# Substitutions in a minibinder against a Microbacterium DNA mismatch repair protein

Target, DNA mismatch repair protein from Microbacterium (possibly a single domain): MNALITQPLEITVHHHEIIRGVGAGLWRVTDHRSFVLGNIQALPESLGVRYHAMRFHPPTATFRSVGAFWSPDEALLCLRHSR

Starting minibinder: MSRVERFLRRAAEILATAGERERKRLLKRVFDAVMAMPDSEAERVLRELKKMYRKVERSGNPLAEEILEELRNYIKIARDIAASA

This is the structural model for those sequences.
Amino acid sequence: MNALITQPLEITVHHHEIIRGVGAGLWRVTDHRSFVLGNIQALPESLGVRYHAMRFHPPTATFRSVGAFWSPDEALLCLRHSR
Amino acid sequence: MSRVERFLRRAAEILATAGERERKRLLKRVFDAVMAMPDSEAERVLRELKKMYRKVERSGNPLAEEILEELRNYIKIARDIAASA
């Protein structure tokens, strides 16, 4: 069986965040100082792929949903602005 | 021992005998820990996940195969992060 290939997240806005694919449809997002901001999960739905933004909540060390979007750019911007 | 290691060791004990409710809740906590770890912790977390896997595998828990399937995914994530650190 071939190795699983992680597809790049299509981000077109200017960004300094580090976005690392860590599985099929899953990306970890860190800021330029290597602190985790959140993750983005791509889920296929009937009308297309939805990008779920999951904000990292440091006091509980958990990820919490903060929105679902039709584009990766929106998901990234949501994580950035929800800091 | 780090906070993440302590948590993962405790989670392994609970997963060995977990029912459906505990399994779902605790596996989410394990997933979040893997996704939130600093890259410098990745090898350490990978080792703890492998120990957790073996503990659940030997446990006799009726839910073991469901738990092991999720743990295989988490191990893959941790391994990829460790390799790129």

All structures and binding changes here were computed, not measured, and reflect how a structure prediction model rated each variant's interface.

## Helix 4 and the contacts near the target's arginines

The first candidate carried K76->L and I77->S in the binder's helix 4, and the result was a large predicted loss. K76 had made no lasting contact, whereas I77 had rested against the target's V22. Serine offers a valine much less nonpolar surface, which may have mattered, but the substitutions were not tested separately. The model could not place the candidate reliably, and the starting design remained the incumbent.

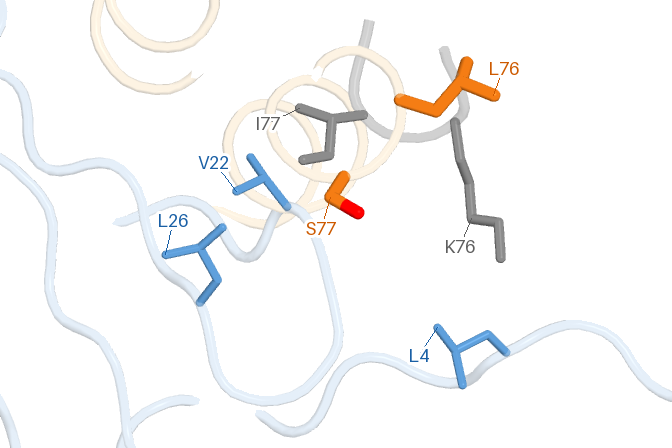
I77->S and K76->L are overlaid on the earlier pose near target L4, V22 and L26, with old side chains gray, new ones orange and target residues blue. Each close-up shows one of several predicted models, with close polar atoms joined by dashes; only those that persist from model to model count as bonds in the text.

With R10->E in helix 1, R23->A in helix 2 and M37->A in the following loop, the modelled interface deteriorated sharply. Neither arginine had steadily touched the target, and M37 had hydrogen-bonded to the target's R28 through its backbone, which alanine also has. These contacts do not explain why no credible complex emerged.

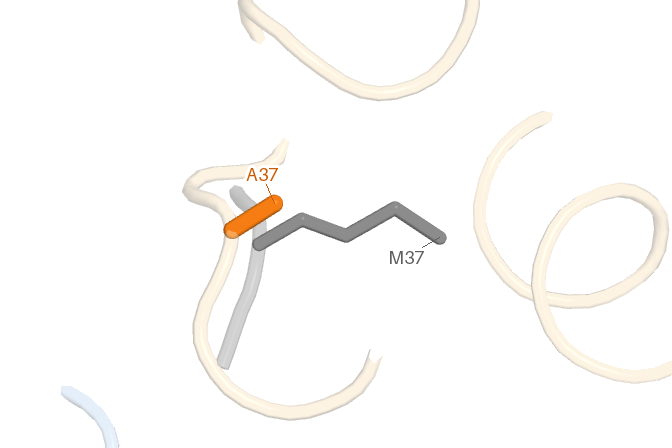
M37->A is shown, with no target residue near enough to draw.

Combining D39->E in helix 3 with I81->Y in helix 4 was expected to reduce affinity greatly. The binder's D39 had formed salt bridges with the target's R20 and R28, while I81 had lain against target V22. Glutamate keeps the charge but carries it farther out, and tyrosine replaces a compact branch with a broad ring. Either might have spoiled the fit, although the binding mode was too uncertain to show how.

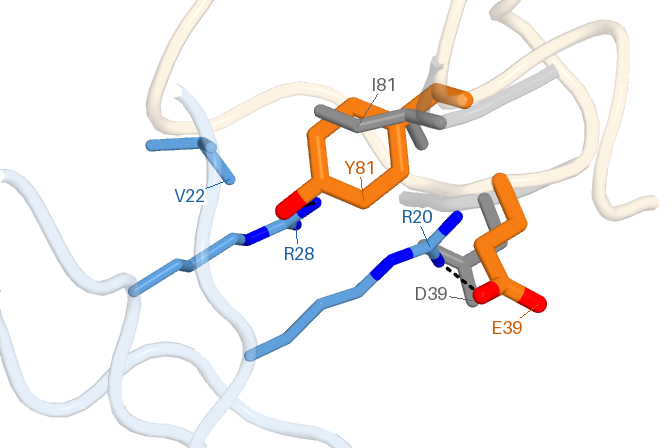
I81->Y and D39->E are shown with target R20, V22 and R28.

The helix 4 substitutions K76->Y, I77->M and S84->D gave a large predicted loss. Only I77 had made a substantial contact, with target V22, while S84 had just grazed target R20. Methionine preserved the nonpolar character, and aspartate could in principle pair with arginine, yet the complex could not be modelled with confidence. Plausible chemistry at individual positions had not added up to a fit.

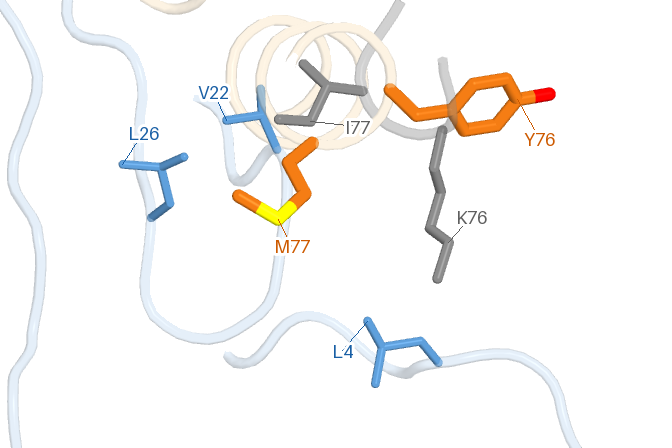
I77->M and K76->Y are superimposed on the earlier pose beside target L4, V22 and L26.

## Helix 2 and the target's phenylalanines

M35->T in helix 2, together with M37->W in the loop, made the modelled interface much worse. The binder's M35 had nestled among the target's V22, L26, R28, N39 and F63. A long, flexible methionine can adapt to such an uneven surface, which a short threonine probably could not span. Tryptophan added considerable bulk nearby, however, and with no dependable placement the two effects could not be separated.

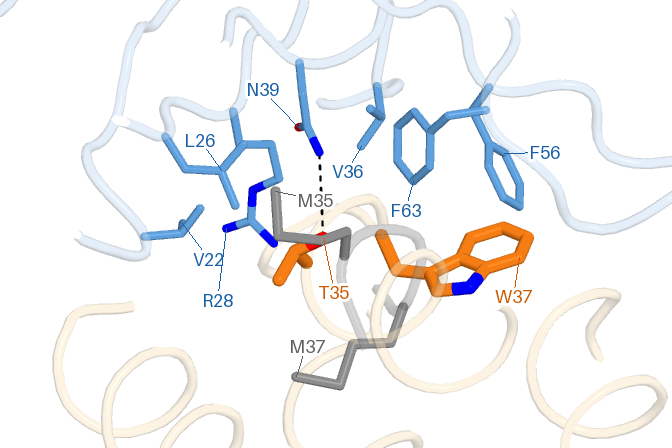
M35->T and M37->W are shown with target V22, L26, R28, V36, N39, F56 and F63.

A large predicted loss followed D32->Q and A36->M, both in helix 2. D32 had lain against the target's T62 and F63 and hydrogen-bonded to the backbone of F63, while A36 had fitted against target F56 and F63. Glutamine can still form hydrogen bonds, but at a different reach, and methionine may have needed more room than the rings allowed. The new contacts could not be established.

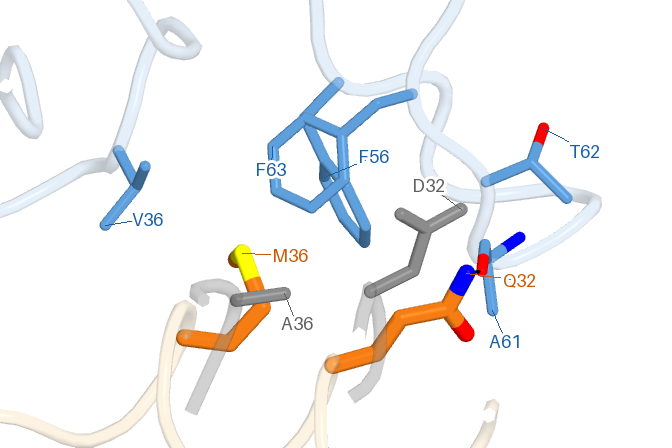
D32->Q and A36->M appear alongside target V36, F56, A61, T62 and F63.

At the same positions, D32->L and A36->V were expected to reduce affinity severely. Leucine has no side-chain group to hydrogen-bond with the target's F63 backbone, and even valine is wider than the alanine that had met the phenylalanines. The docking was again uncertain. Together, these two candidates suggested that the patch depended on short side chains, without revealing which position mattered more.

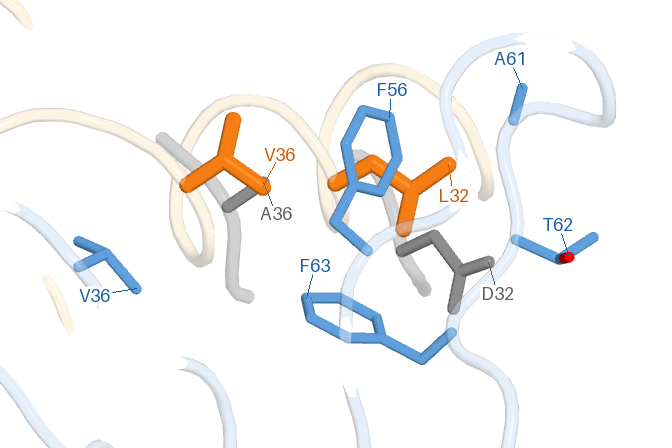
D32->L and A36->V appear alongside target V36, F56, A61, T62 and F63.

## Helix 4 and the flanks of helix 2

E43->R in helix 3, with K76->Q and D80->I in helix 4, produced a large predicted gain. None of the original residues had held a steady contact. R43 still had none, and Q76 only brushed the target's N2 and L4. I80, however, settled against target L4, T6 and V22, and its backbone hydrogen-bonded to target R20. Elsewhere on the binder, I77 gained a contact with target L26 and R79 with target L4.

Replacing a carboxylate, which is costly to bury, with a branched hydrocarbon plausibly let helix 4 cover this largely nonpolar patch. That reading was an inference, since I80 was never introduced alone. The candidate became the incumbent, and all three substitutions were carried forward.

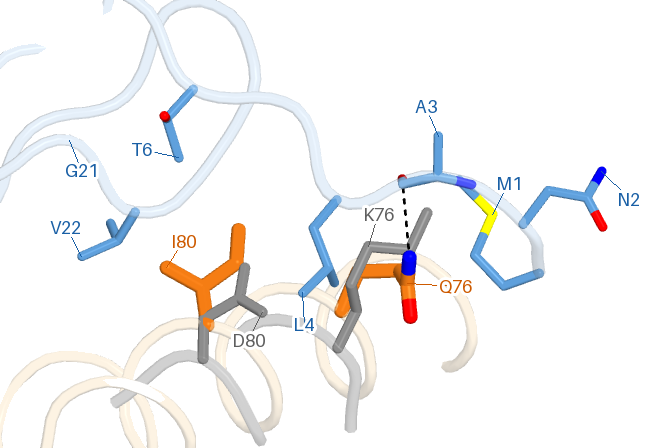
D80->I and K76->Q are shown with target M1, N2, A3, L4, T6, G21 and V22.

The modelled interface deteriorated badly with D32->L and M35->D in helix 2 and A85->Y at the binder's C-terminus. Leucine again lacked the polar group with which D32 could meet the target's F63 backbone. Aspartate put a short, charged group where M35 had covered target V22, L26 and F63, a probable mismatch despite the nearby target R28. A85 had scarcely reached target R20. No trustworthy pose was obtained.

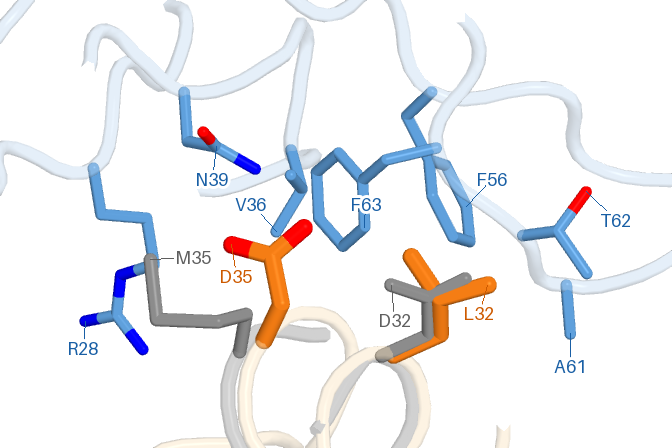
M35->D and D32->L are overlaid on the earlier pose near target R28, V36, N39, F56, A61, T62 and F63.

For K28->L in helix 2, D39->Q in helix 3 and R79->V in helix 4, the outcome was a large predicted loss. The binder's K28 had hydrogen-bonded to the target's F63 backbone, which a leucine side chain cannot do. Glutamine lacked the charge that had paired D39 with target R20 and R28, and valine lacked the reach of R79 toward target L4. Any of these could have contributed to the unresolved binding mode.

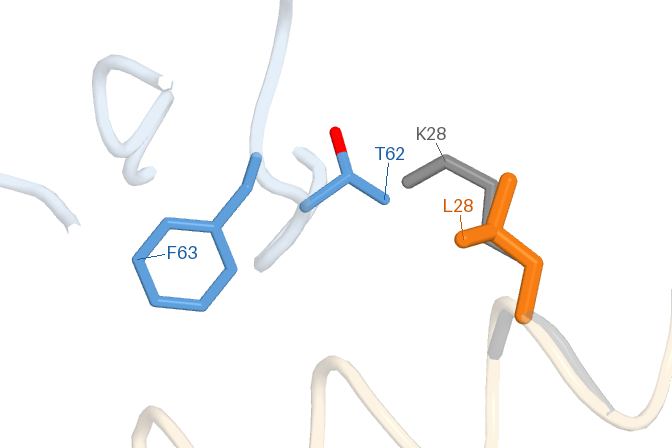
K28->L is superimposed on the earlier pose beside target T62 and F63.

L68->K and I77->T, both in helix 4, were expected to enhance affinity. Position 68 had no steady target contact before or after. I77 had touched the target's V22 and L26, whereas T77 gave up L26, stayed against V22 and added a hydrogen bond to the V22 backbone.

Threonine is branched like isoleucine but bears a hydroxyl, so it may have supplied packing and a polar contact together. The earlier serine lacked its methyl group and methionine lacked its hydroxyl, though both had come with other substitutions. K68 could also have helped indirectly. Both substitutions passed into the new incumbent.

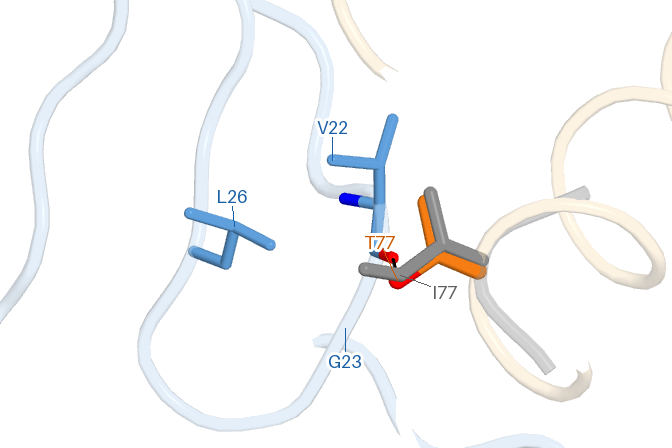
I77->T is shown with target V22, G23 and L26.

## The rim and centre of the interface

K28->N in helix 2, M37->L in the loop and A83->K in helix 4 led to a large predicted loss. The shorter N28 did not keep the lysine's hydrogen bond to the target's F63 backbone, and K83 lost the faint touch of A83 on target L4. L37 made a backbone hydrogen bond to target R28, which M37 had only skimmed in the incumbent, and I81 also gained contact with that arginine.

Other helix 4 contacts disappeared: Q76 lost its hydrogen bond to the target's A3 backbone, I80 left target T6, and the I81 backbone released target R20. The binder had apparently shifted, and the new contacts did not compensate.

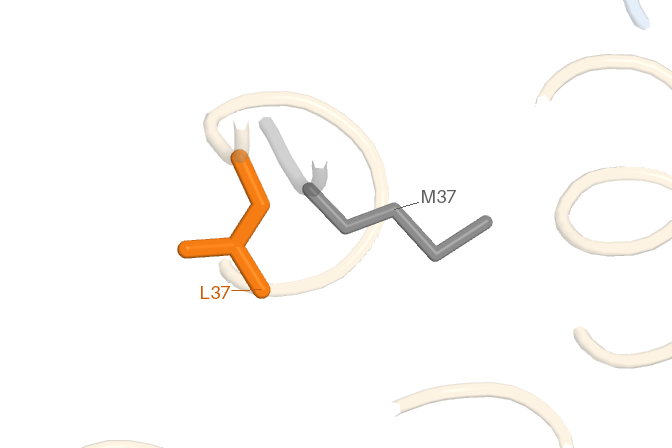
M37->L is shown, with no target residue within drawing range.

When K28->Q was paired with D39->A, the modelled interface worsened greatly. Glutamine is neutral and shorter than the lysine that had reached the target's F63 backbone, and alanine cannot form salt bridges with target R20 and R28. Disturbing both polar anchors may explain why the model found no convincing placement.

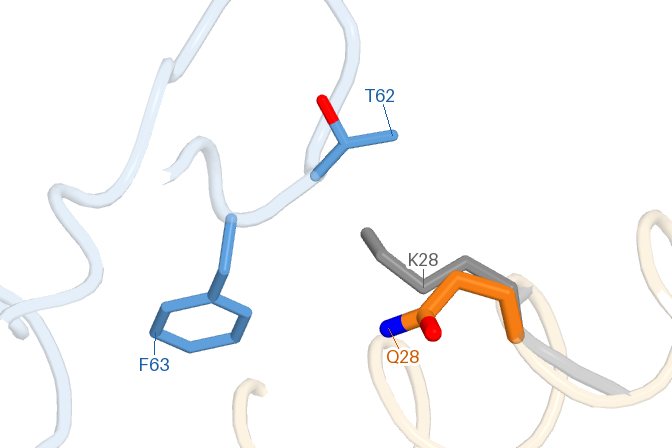
K28->Q is overlaid on the earlier pose near target T62 and F63.

The helix 2 pair K28->E and M35->F was expected to reduce affinity markedly. Glutamate cannot donate a hydrogen bond to the target's F63 backbone as lysine could. Phenylalanine kept position 35 nonpolar, but its rigid ring may not have followed the surface between target V22, L26 and F63 as methionine had. The pose was too uncertain to confirm either idea.

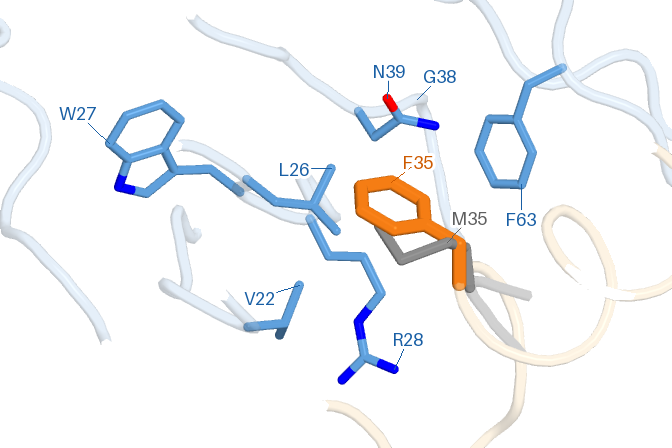
M35->F is superimposed on the earlier pose among target V22, L26, W27, R28, G38, N39 and F63.

D32->W in helix 2 and I80->W in helix 4 brought a large predicted loss. D32 had fitted closely against the target's T62 and F63, and I80 against target L4, T6 and V22. Bulky indole rings could have crowded either site, and the candidate had no well-defined position on the target.

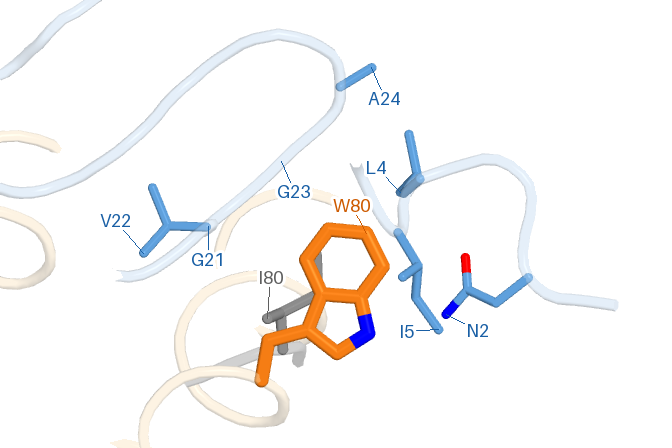
I80->W is shown with target N2, L4, I5, G21, V22, G23 and A24.

With Q76->S, I80->V and S84->K in helix 4, the modelled interface deteriorated considerably. S76 only grazed target L4, whereas Q76 had hydrogen-bonded to the target's A3 backbone. V80 kept target L4 and V22 and made a backbone hydrogen bond to target R20, but no longer reached target T6. K84 lay against R20 without the serine's hydrogen bond, bringing like charges together. Several small sacrifices probably accumulated.

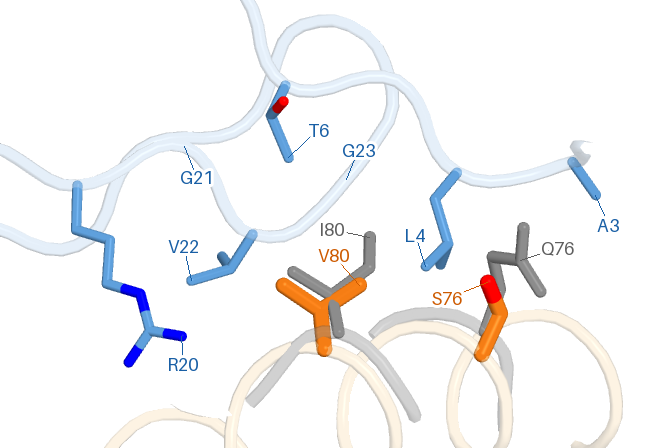
I80->V and Q76->S are shown with target A3, L4, T6, R20, G21, V22 and G23.

A36->E in helix 2, with R79->I and S84->A in helix 4, was expected to reduce affinity greatly. Glutamate introduced size and charge where alanine had met the target's F56 and F63. Isoleucine shortened the side chain that had reached target L4, and A84 lacked the hydroxyl for bonding to target R20. Without a reliable pose, their separate effects remained unknown.

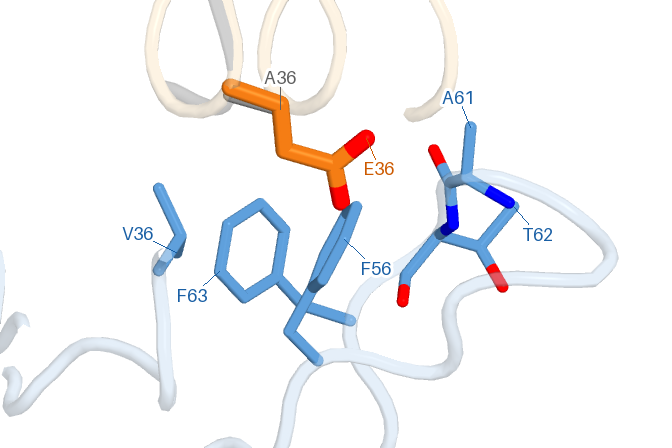
A36->E is overlaid on the earlier pose near target V36, F56, A61, T62 and F63.

## What the target wants from a binder

The best design carried E43->R, L68->K, K76->Q, I77->T and D80->I. Its interface was modelled with confidence and represented a large predicted gain over the start.

Final sequence: MSRVERFLRRAAEILATAGERERKRLLKRVFDAVMAMPDSEARRVLRELKKMYRKVERSGNPLAEEIKEELRNYIQTARIIAASA

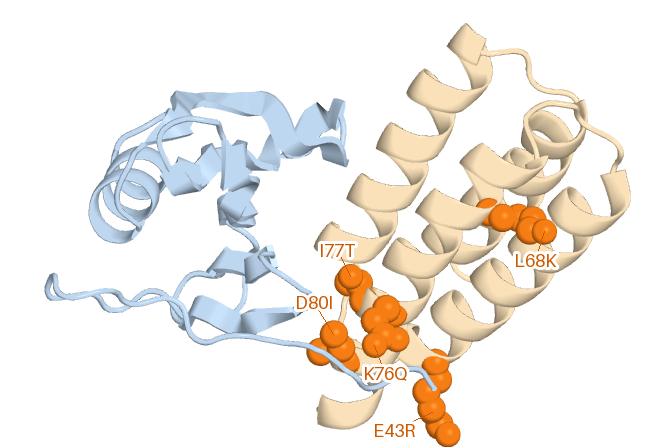
The whole final complex is shown with the target pale blue, the binder pale orange and the side chains that differ from the start as orange spheres.

On helix 2, the predictions favored a flexible, nonpolar M35 at the centre, F31 against target L26, and a small A36 against target F56 and F63. A long donor at K28 and a short acceptor at D32 suited the target's F63 backbone. On helix 3, they favored the short, acidic D39 between target R20 and R28.

On helix 4, they favored isoleucine at 80 over target L4, T6 and V22, with I81 also against V22 and the long R79 against L4. Polar side chains served where they had partners: Q76 at the target's A3 backbone, T77 at its V22 backbone and S84 at its R20.

The predictions disfavored candidates that enlarged position 36, put aromatic bulk at 32, 35, 80 or 81, shortened 35, or altered the anchors at 28, 32 and 39. Because every candidate combined substitutions, these preferences were better supported as a pattern than at any single position.